Mutating an antibody Fv against a bacterial Hpt domain-containing protein

Target, the Hpt domain-containing protein: MDFSVPAQRLGLEIEEYIDLIELFLETSETDISGMEKAAVVSDYAALAERSHSLKGSSGNLGLNEIYEKAKQIEANARNNSLEGLDNLLLHIKQQVVAITDSVKAQA

Starting Fv, numbered sequentially along each chain rather than by an antibody scheme: VH: DVQLQESGPGLVKPSQSLSLTCSVTGYSGNIVVLLNWIRQFPGNKLEWMGYIYSLGTISYNPSLKNRVSITRDTSKNQFFLKLNSVTAEDTARYYCTRQARGEEYWGQGTLVTVSA VL: DIVMTQSQKFMSTSVGDRVSITCKASQNVGRYLAWYQQKPGQSPKLLIYSATNRRTGVPDRFTGSGSGTDFTLTINNMKSEDLADYFCQQQYSNSFTFGAGTKLELK

The predicted pose of the binder on its target:
């Protein structure tokens, strides 16, 4: 993943952007785990709250694929729907892995 | 209709590993699923051993985490328990369970006796 | 670990009675509390999830209540088929824990 484009759009040095990405990776693990927990008991309010948090943090960093999927999960949760949740979460998890690998490659 | 069946050896010697398979049938697709291993001791005490989510997130009972591992084979709709270094205190009925969307299914359980 | 305490190991009751079984968590578990029924020779069965939600097919004489640390399973108009062991379990943390159980017996 090329971090230079989103860093430039935010007016950040690439090292500053990577520091924010590392923080994002820590908090996204909690949000994803919370979404899985909420899903198994159909806690739509908790699902909406966790996905809203991930939407905000990913959006602030220009992580558009994660942002759009978190937005969809939030919209579905607010309509009491788990439609497509496993596929949306799988894609988010795959993106988080790809970001993690990109951070490691730049160290 | 979802059904779970535990399988594995009923007798294990102390210091060896206990290995169990949970086979899941009749499932509906494409939802977030939580799979657990739970055991019940003589005297009816229940102990949660660990879980794996359908998307791979794992957690173990801290009292067991150095001895326990849970894995899955998604192509066969199976998940597995391995418990290392067993003692007589690991004698229990072992259950697998599946949780999704406020529903929960249990297998019949399989008795595992740890004895010399 | 979060300790789940069912203070009464045994409860004596009669057919037709209202029975309340309690469960106390050592920490706030929100609404992530399940109740199980187990009859001799059978696997445990889920009765209540998320503290108050009856599983499909559970008779409405079973009612779950509480949140946070104090939870109650109430059986109105107790029937002979309700004689069983009852367990609570928290599903809030990443390490689920059960109560020790309450055995419901005829007086």
């Amino acid at each position: 993943m090329d971090f230079s484009v989103p860093a430039q759009r935010l007016g950040l040095e690439i090292e500053e952007y990577i520091d924010l990405i590392e923080l994002f990776l820590e908090t996204s693990e909690t949000d994803i785990s919370g979404m899985e927990k909420a899903a198994v008991v159909s806690d739509y309010a908790a699902l909406a709250e966790r996905s809203h948090s991930l939407k905000g943090s990913s959006g602030n960093l220009g992580l558009n694929e994660i942002y759009e999927k978190a937005k969809q999960i939030e919209a579905n949760a607010r309509n009491n729907s788990l439609e497509g949740l496993d596929n949306l979460l799988l894609h988010i998890k795959q993106q988080v892995v790809a970001i993690t690998d990109s951070v490691k490659a730049q160290a | 209709d979802v059904q779970l069946q535990e399988s594995g050896p009923g007798l294990v010697k102390p210091s060896q590993s206990l290995s169990l398979t949970c086979s899941v049938t009749g499932y509906s697709g494409n939802i977030v699923v939580l799979l657990n291993w739970i055991r019940q001791f003589p005297g009816n005490k229940l102990e949660w051993m660990g879980y794996i989510y359908s998307l791979g997130t794992i957690s173990y009972n801290p009292s067991l985490k150095n001895r326990v591992s849970i894995t899955r084979d998604t192509s066969k709709n199976q998940f597995f328990l391995k418990l290392n270094s067993v003692t007589a205190e690991d004698t229990a009925r072992y259950y697998c369970t599946r949780q999704a969307r406020g529903e929960e299914y249990w297998g019949q359980g399989t008795l595992v006796t740890v004895s010399a | 670990d979060i300790v789940m305490t069912q203070s009464q190991k045994f409860m004596s009751t009669s057919v037709g009675d209202r029975v309340s079984i309690t469960c106390k968590a050592s920490q706030n578990v929100g609404r992530y509390l399940a109740w199980y029924q187990q009859k001799p020779g059978q696997s445990p069965k889920l009765l209540i999830y998320s503290a108050t939600n009856r599983r499909t097919g559970v008779p409405d004489r079973f009612t779950g209540s509480g949140s946070g640390t104090d939870f109650t399973l109430t059986i109105n108009n107790m029937k002979s088929e309700d004689l069983a062991d009852y367990f609570c379990q928290q599903q809030y943390s990443n390490s689920f824990t059960f109560g020790a159980g309450t055995k419901l017996e005829l007086k």

All structures here, and every gain, loss or neutral effect, are computational estimates rather than measurements.

1. The first step was VH I31R, in CDR-H1, where the isoleucine only grazed the target's Asp86. Relative to the starting design, the mutation made the predicted interaction much weaker. No reliable pose emerged. Arginine might have been expected to pair with the aspartate, and the contacts did not explain the loss. The starting design remained the current lead.

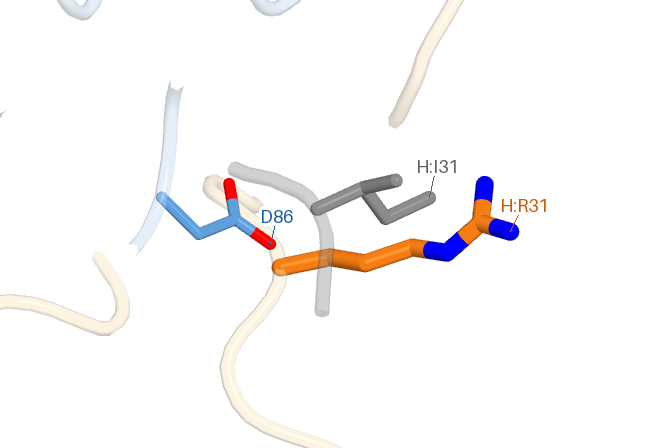
VH I31R beside target Asp86, with the old side chain in gray, the new one in orange and target residues in blue. Throughout, dashed lines are the polar contacts of just the one model drawn; the discussion ignores those that don't recur across predictions.

2. VH I31L was combined with VL Q91L in CDR-L3. The old residues lightly touched the target's Asp86 and Lys37, respectively. The modelled interaction suffered badly, again with no dependable pose, and the pair was dropped. Even marginal residues may help shape their loops, but neither mutation could be blamed individually.

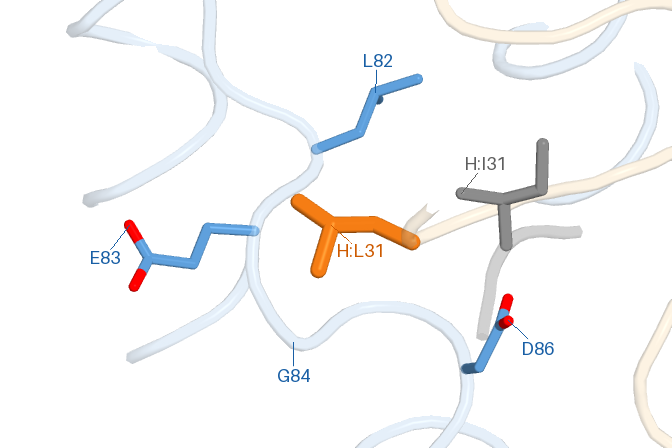
VH I31L with target Leu82, Glu83, Gly84 and Asp86.

3. Next came VH Y53V in CDR-H2 and VH G102L in CDR-H3. The tyrosine lay against the target's Glu36 and Val40, and the glycine made a main-chain hydrogen bond with that same valine. Carrying both, the Fv was predicted to be a far weaker binder than the current lead, and they were discarded. It could not be placed convincingly. Leucine may have crowded a close backbone approach, or valine may have been too short.

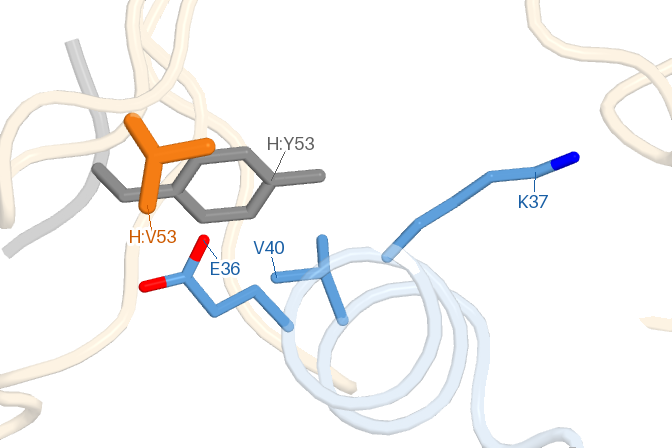
VH Y53V with target Glu36, Lys37 and Val40.

4. This step paired VH R101V with VL S93E. The CDR-H3 arginine bonded backbone to backbone with target Val40 and rested on Leu82, while the CDR-L3 serine brushed target Lys37. The mutations greatly weakened the computed interaction and were not kept. With no trustworthy pose, the cause stayed open, although a β-branched valine could have strained CDR-H3.

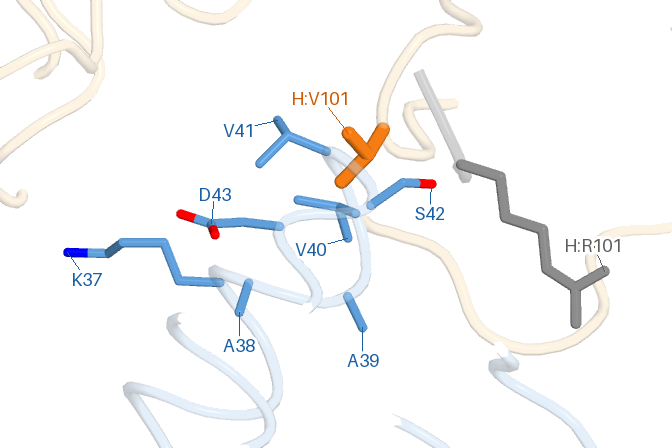
VH R101V, laid onto the earlier design's pose, with the target stretch from Lys37 to Asp43.

5. VH Y53F removed the hydroxyl from the ring lying on the target's Glu36 and Val40. The predicted interaction was essentially unaffected, so the tyrosine stayed. Phenylalanine kept those contacts and also touched target Lys37, suggesting that the hydroxyl contributed little.

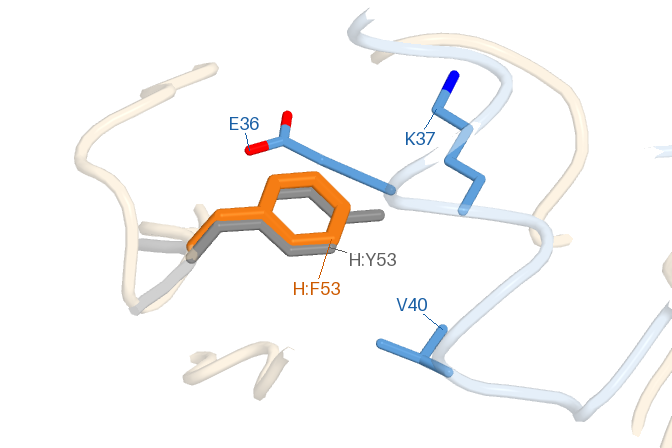
VH Y53F with target Glu36, Lys37 and Val40.

6. VH L34M replaced a CDR-H1 leucine that sat against target Val40. The variant was predicted to bind about as well as the current lead and was not adopted. Methionine scarcely reached the valine, but VH Gln99 now packed there, perhaps compensating.

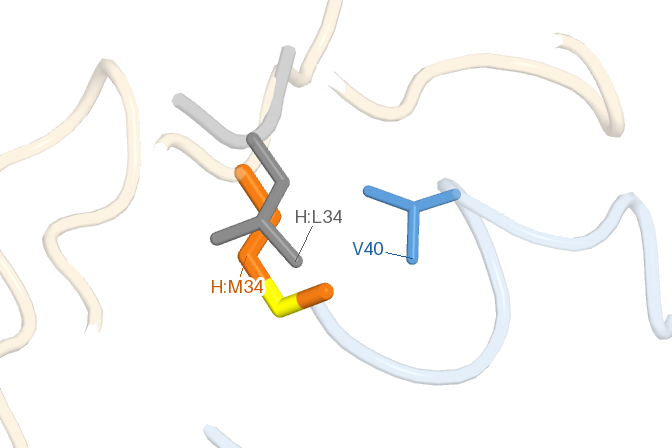
VH L34M with target Val40.

7. VL Y92N changed a CDR-L3 residue whose backbone hydrogen-bonded to target Lys37. It left the modelled interaction neither appreciably stronger nor weaker, and the current lead stood. Asparagine made the same bond, which presumably explains the tolerance, since a main-chain contact need not depend on the ring.

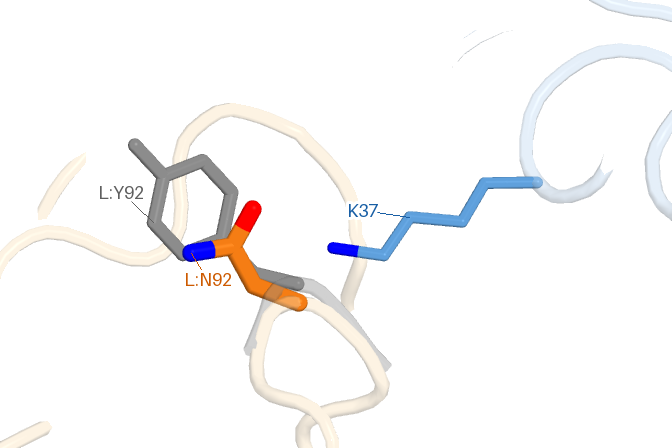
VL Y92N with target Lys37.

8. VL S50F altered a CDR-L2 serine that only just reached target Val41. The predicted interaction benefited, and this variant became the current lead. Phenylalanine packed against the target's Val41 and Asp43, where a helix runs into a loop, probably covering surface that serine had left exposed. VH shifted too: its Leu55 gained a backbone hydrogen bond to target Glu36, while its Leu55 and Thr57 let go of target Lys93.

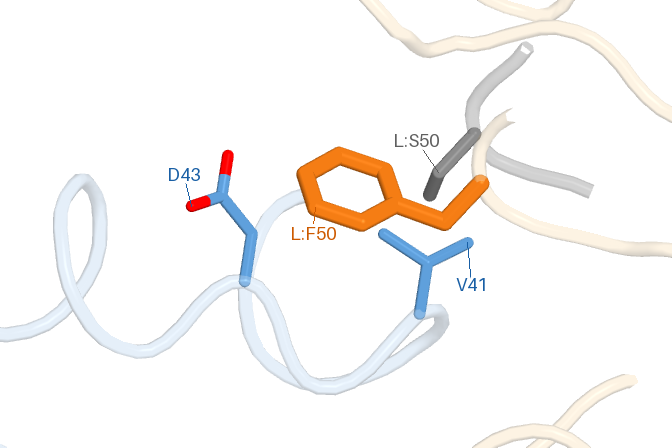
VL S50F with target Val41 and Asp43.

9. VH Y53L replaced the tyrosine, which now touched the target's Glu36, Lys37 and Val40. Carrying it, the Fv was predicted to bind more strongly and took over as the current lead. Leucine gave up target Val40 and lay along the helix at Ser33, Glu36 and Lys37. Next door, VH Ser54 gained backbone and side-chain hydrogen bonds to target Glu36, and VH Leu55 returned to target Lys93. Leucine's shape apparently let CDR-H2 seat better against the helix.

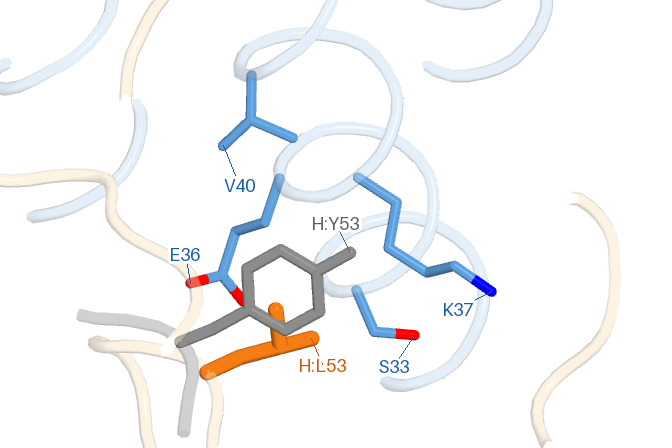
VH Y53L with target Ser33, Glu36, Lys37 and Val40.

10. VH L53F came with VH Q99L in CDR-H3. The leucine had spanned the target's Ser33, Glu36 and Lys37, and the glutamine skimmed Val40. Together the mutations made the predicted interaction much weaker, and both were set aside. Phenylalanine held only target Glu36, and the new leucine still hardly met Val40. VH Ser54 lost its backbone bond to target Glu36, and VH Ile31 left target Asp86. The ring may have unseated CDR-H2, though its effect was not isolated.

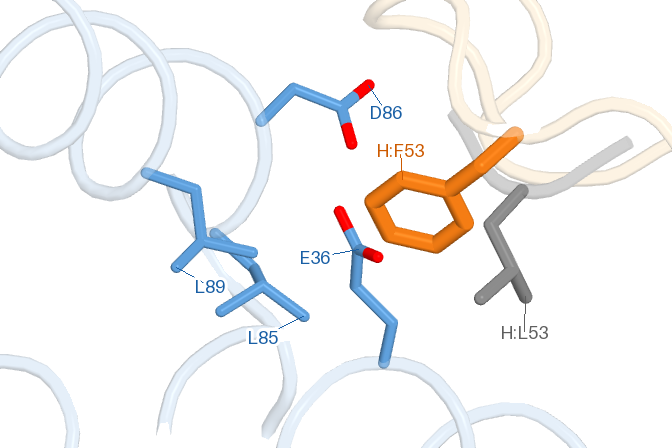
VH L53F, with the old binder laid onto the new pose, near target Glu36, Leu85, Asp86 and Leu89.

11. VH L53H put a polar ring in place of the leucine lying along the target's Ser33, Glu36 and Lys37. The computed interaction suffered severely, so leucine was retained. Histidine touched only target Glu36, and VH Ser54 stopped bonding to that glutamate. New hydrogen bonds from VH Thr57 to the target's Glu36 and Lys93 evidently did not make up for the altered seating.

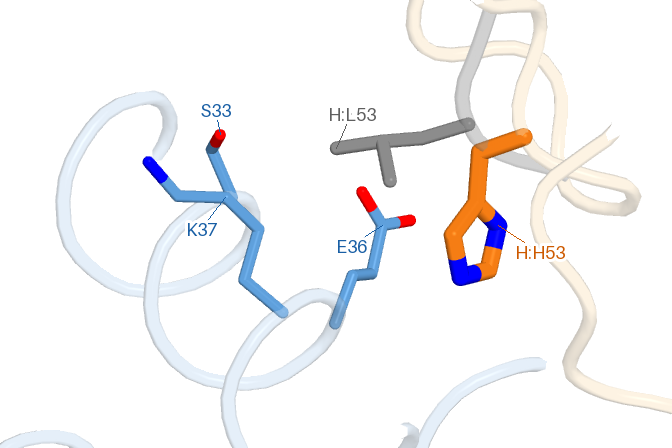
VH L53H with target Ser33, Glu36 and Lys37.

12. VL Y32F took the hydroxyl off a CDR-L1 tyrosine that packed against the target's Val41 and Asp43 and hydrogen-bonded to the latter. The variant was predicted to be a far weaker binder than the current lead and was rejected. The ring kept its packing, but the hydrogen bond vanished, as did the main-chain bond between VH Arg101 and target Val40. This hydroxyl had a carboxylate partner and probably helped fix the whole Fv's orientation.

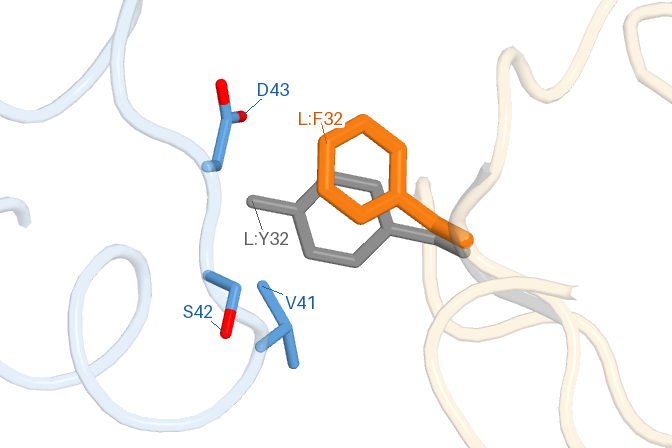
VL Y32F, with the old binder laid onto the new pose, near target Val41, Ser42 and Asp43.

13. VH L55R changed a CDR-H2 leucine that rested on the target's Glu36, Leu89 and Lys93 and bonded to Glu36 through its backbone. The modelled interaction became much weaker, and the current lead was unchanged. Arginine formed a salt bridge with target Asp86, touched Leu90 and made a backbone bond to Lys93, but abandoned Glu36 and Leu89. VH Ser54 also lost its backbone bond to target Glu36. An exposed ion pair was probably a poor exchange for nonpolar packing between helices.

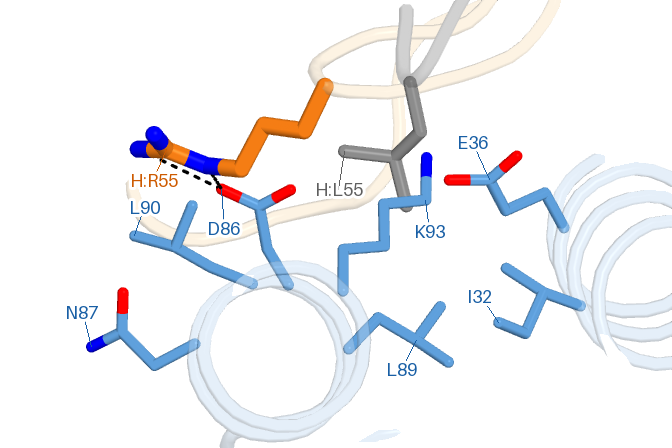
VH L55R with target Ile32, Glu36, Asp86, Asn87, Leu89, Leu90 and Lys93.

14. VH L53I swapped the leucine on the target's Ser33, Glu36 and Lys37 for its isomer. The predicted interaction suffered heavily, and the mutation went no further. Isoleucine reached only target Glu36, to which VH Ser54 and Leu55 no longer hydrogen-bonded. Since size and hydrophobicity were almost unchanged, branching next to the backbone was the likely problem.

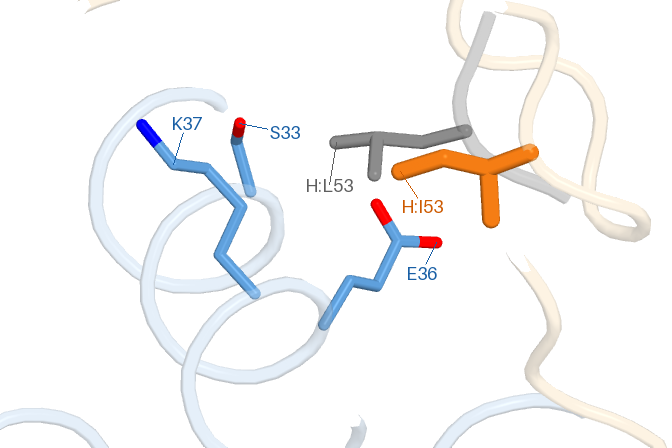
VH L53I with target Ser33, Glu36 and Lys37.

15. VH V32I, in CDR-H1, was paired with the reversion VL F50S. The valine touched the target's Glu36 and Asp86, and the phenylalanine covered Val41 and Asp43. With both mutations, the Fv was predicted to bind more weakly than the current lead, which was kept. Isoleucine added contact with target Leu89 and a backbone bond to Asp86, whereas serine barely met Val41. Losing the ring was the likelier cause, given step 8, but isoleucine was never tested alone.

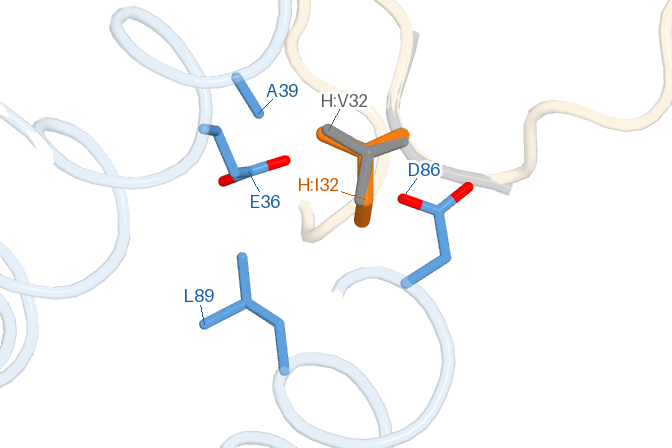
VH V32I with target Glu36, Ala39, Asp86 and Leu89.

16. VH I31L accompanied the reversion VH L53Y. The isoleucine now packed against target Asp86 and bonded to it through its backbone, while the leucine lay on the target's Ser33, Glu36 and Lys37. The pair weakened the computed interaction and was not carried forward. VH Leu31 only grazed target Asp86, VH Tyr53 traded target Ser33 for Val40, and VH Ser54 lost its bonds to target Glu36. This looked like step 9 undone, though either mutation could have contributed.

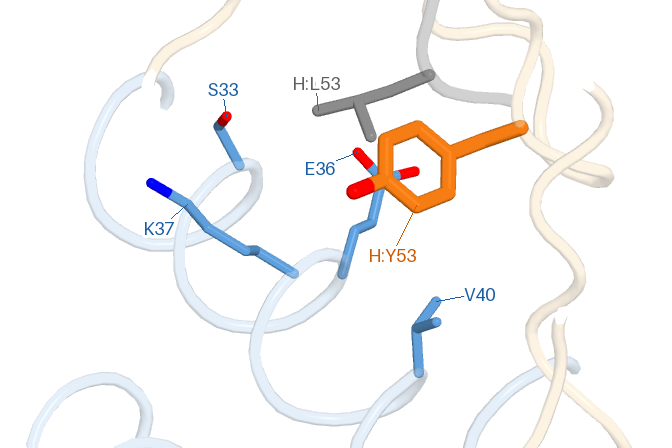
VH L53Y with target Ser33, Glu36, Lys37 and Val40.

17. VH S54Y was combined with VH R101Q. The serine hydrogen-bonded to target Glu36 through backbone and side chain. The arginine bonded to the main chain of target Val40, rested on Leu82 and by now formed a salt bridge with Asp86. The predicted interaction benefited, and both mutations were kept. Tyrosine preserved the backbone bond to target Glu36, packed on Asp86 and hydrogen-bonded to its main chain. Glutamine retained the target Val40 and Leu82 contacts without the salt bridge. VH Val32 picked up the target's Ala39 and Leu85, while VH Ile31 left target Asp86 and VH Leu53 left target Lys37. Tyrosine's reach across the helices may have helped, but the credit could not be divided.

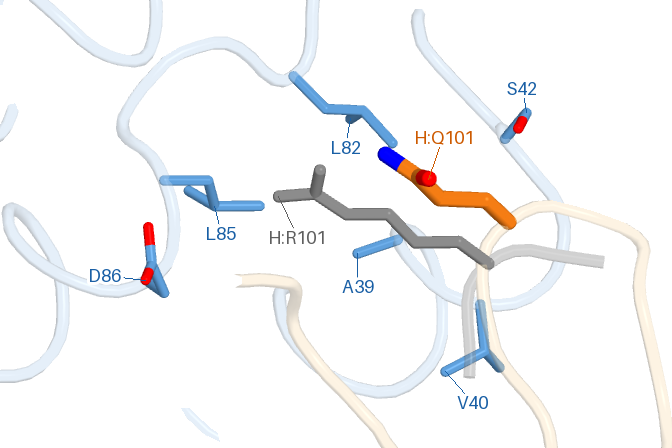
VH R101Q with target Ala39, Val40, Ser42, Leu82, Leu85 and Asp86.

That variant was the best overall, carrying VH Y53L, S54Y and R101Q with VL S50F. Its interface was modelled with confidence, and it was predicted to bind far more strongly than the starting Fv.

Final design: VH: DVQLQESGPGLVKPSQSLSLTCSVTGYSGNIVVLLNWIRQFPGNKLEWMGYILYLGTISYNPSLKNRVSITRDTSKNQFFLKLNSVTAEDTARYYCTRQAQGEEYWGQGTLVTVSA VL: DIVMTQSQKFMSTSVGDRVSITCKASQNVGRYLAWYQQKPGQSPKLLIYFATNRRTGVPDRFTGSGSGTDFTLTINNMKSEDLADYFCQQQYSNSFTFGAGTKLELK

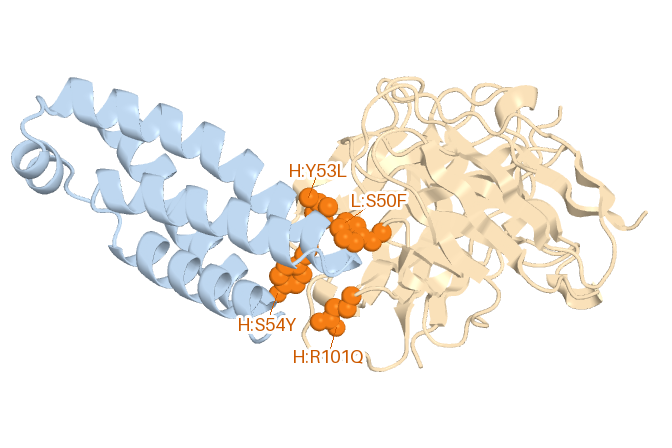
The final complex, with the target in pale blue, the binder in pale orange and side chains that differ from the start as orange spheres.

Taken together, the predictions favored a binder that gripped the target's helical stretch from Ser33 to Val41 and reached across to Leu82 through Lys93. On the VH side, they favored leucine specifically at 53, apparently seating the backbones of 54 and 55 against target Glu36, and a nonpolar leucine at 55 on the target's Leu89, Leu90 and Lys93. VH Val32 and Leu34 added hydrophobic packing. VH Tyr54 and Gln101 were favored as a pair, with the main chain of VH 101 and Gly102 holding target Val40.

On the VL side, the predictions favored aromatic cover for the target's Val41 and Asp43, from Phe50 and from Tyr32 with its hydroxyl intact, with framework Tyr49 also on the valine. Target Lys37 was met largely by the CDR-L3 backbone, and VL 92 accepted either tyrosine or asparagine.

The predictions disfavored rings or β-branching in place of VH Leu53, removal of the VL Tyr32 hydroxyl, and arginine at VH 31 or 55 despite the nearby target Asp86. Close fit and well-placed hydrogen bonds appeared to matter more to this target than added charge.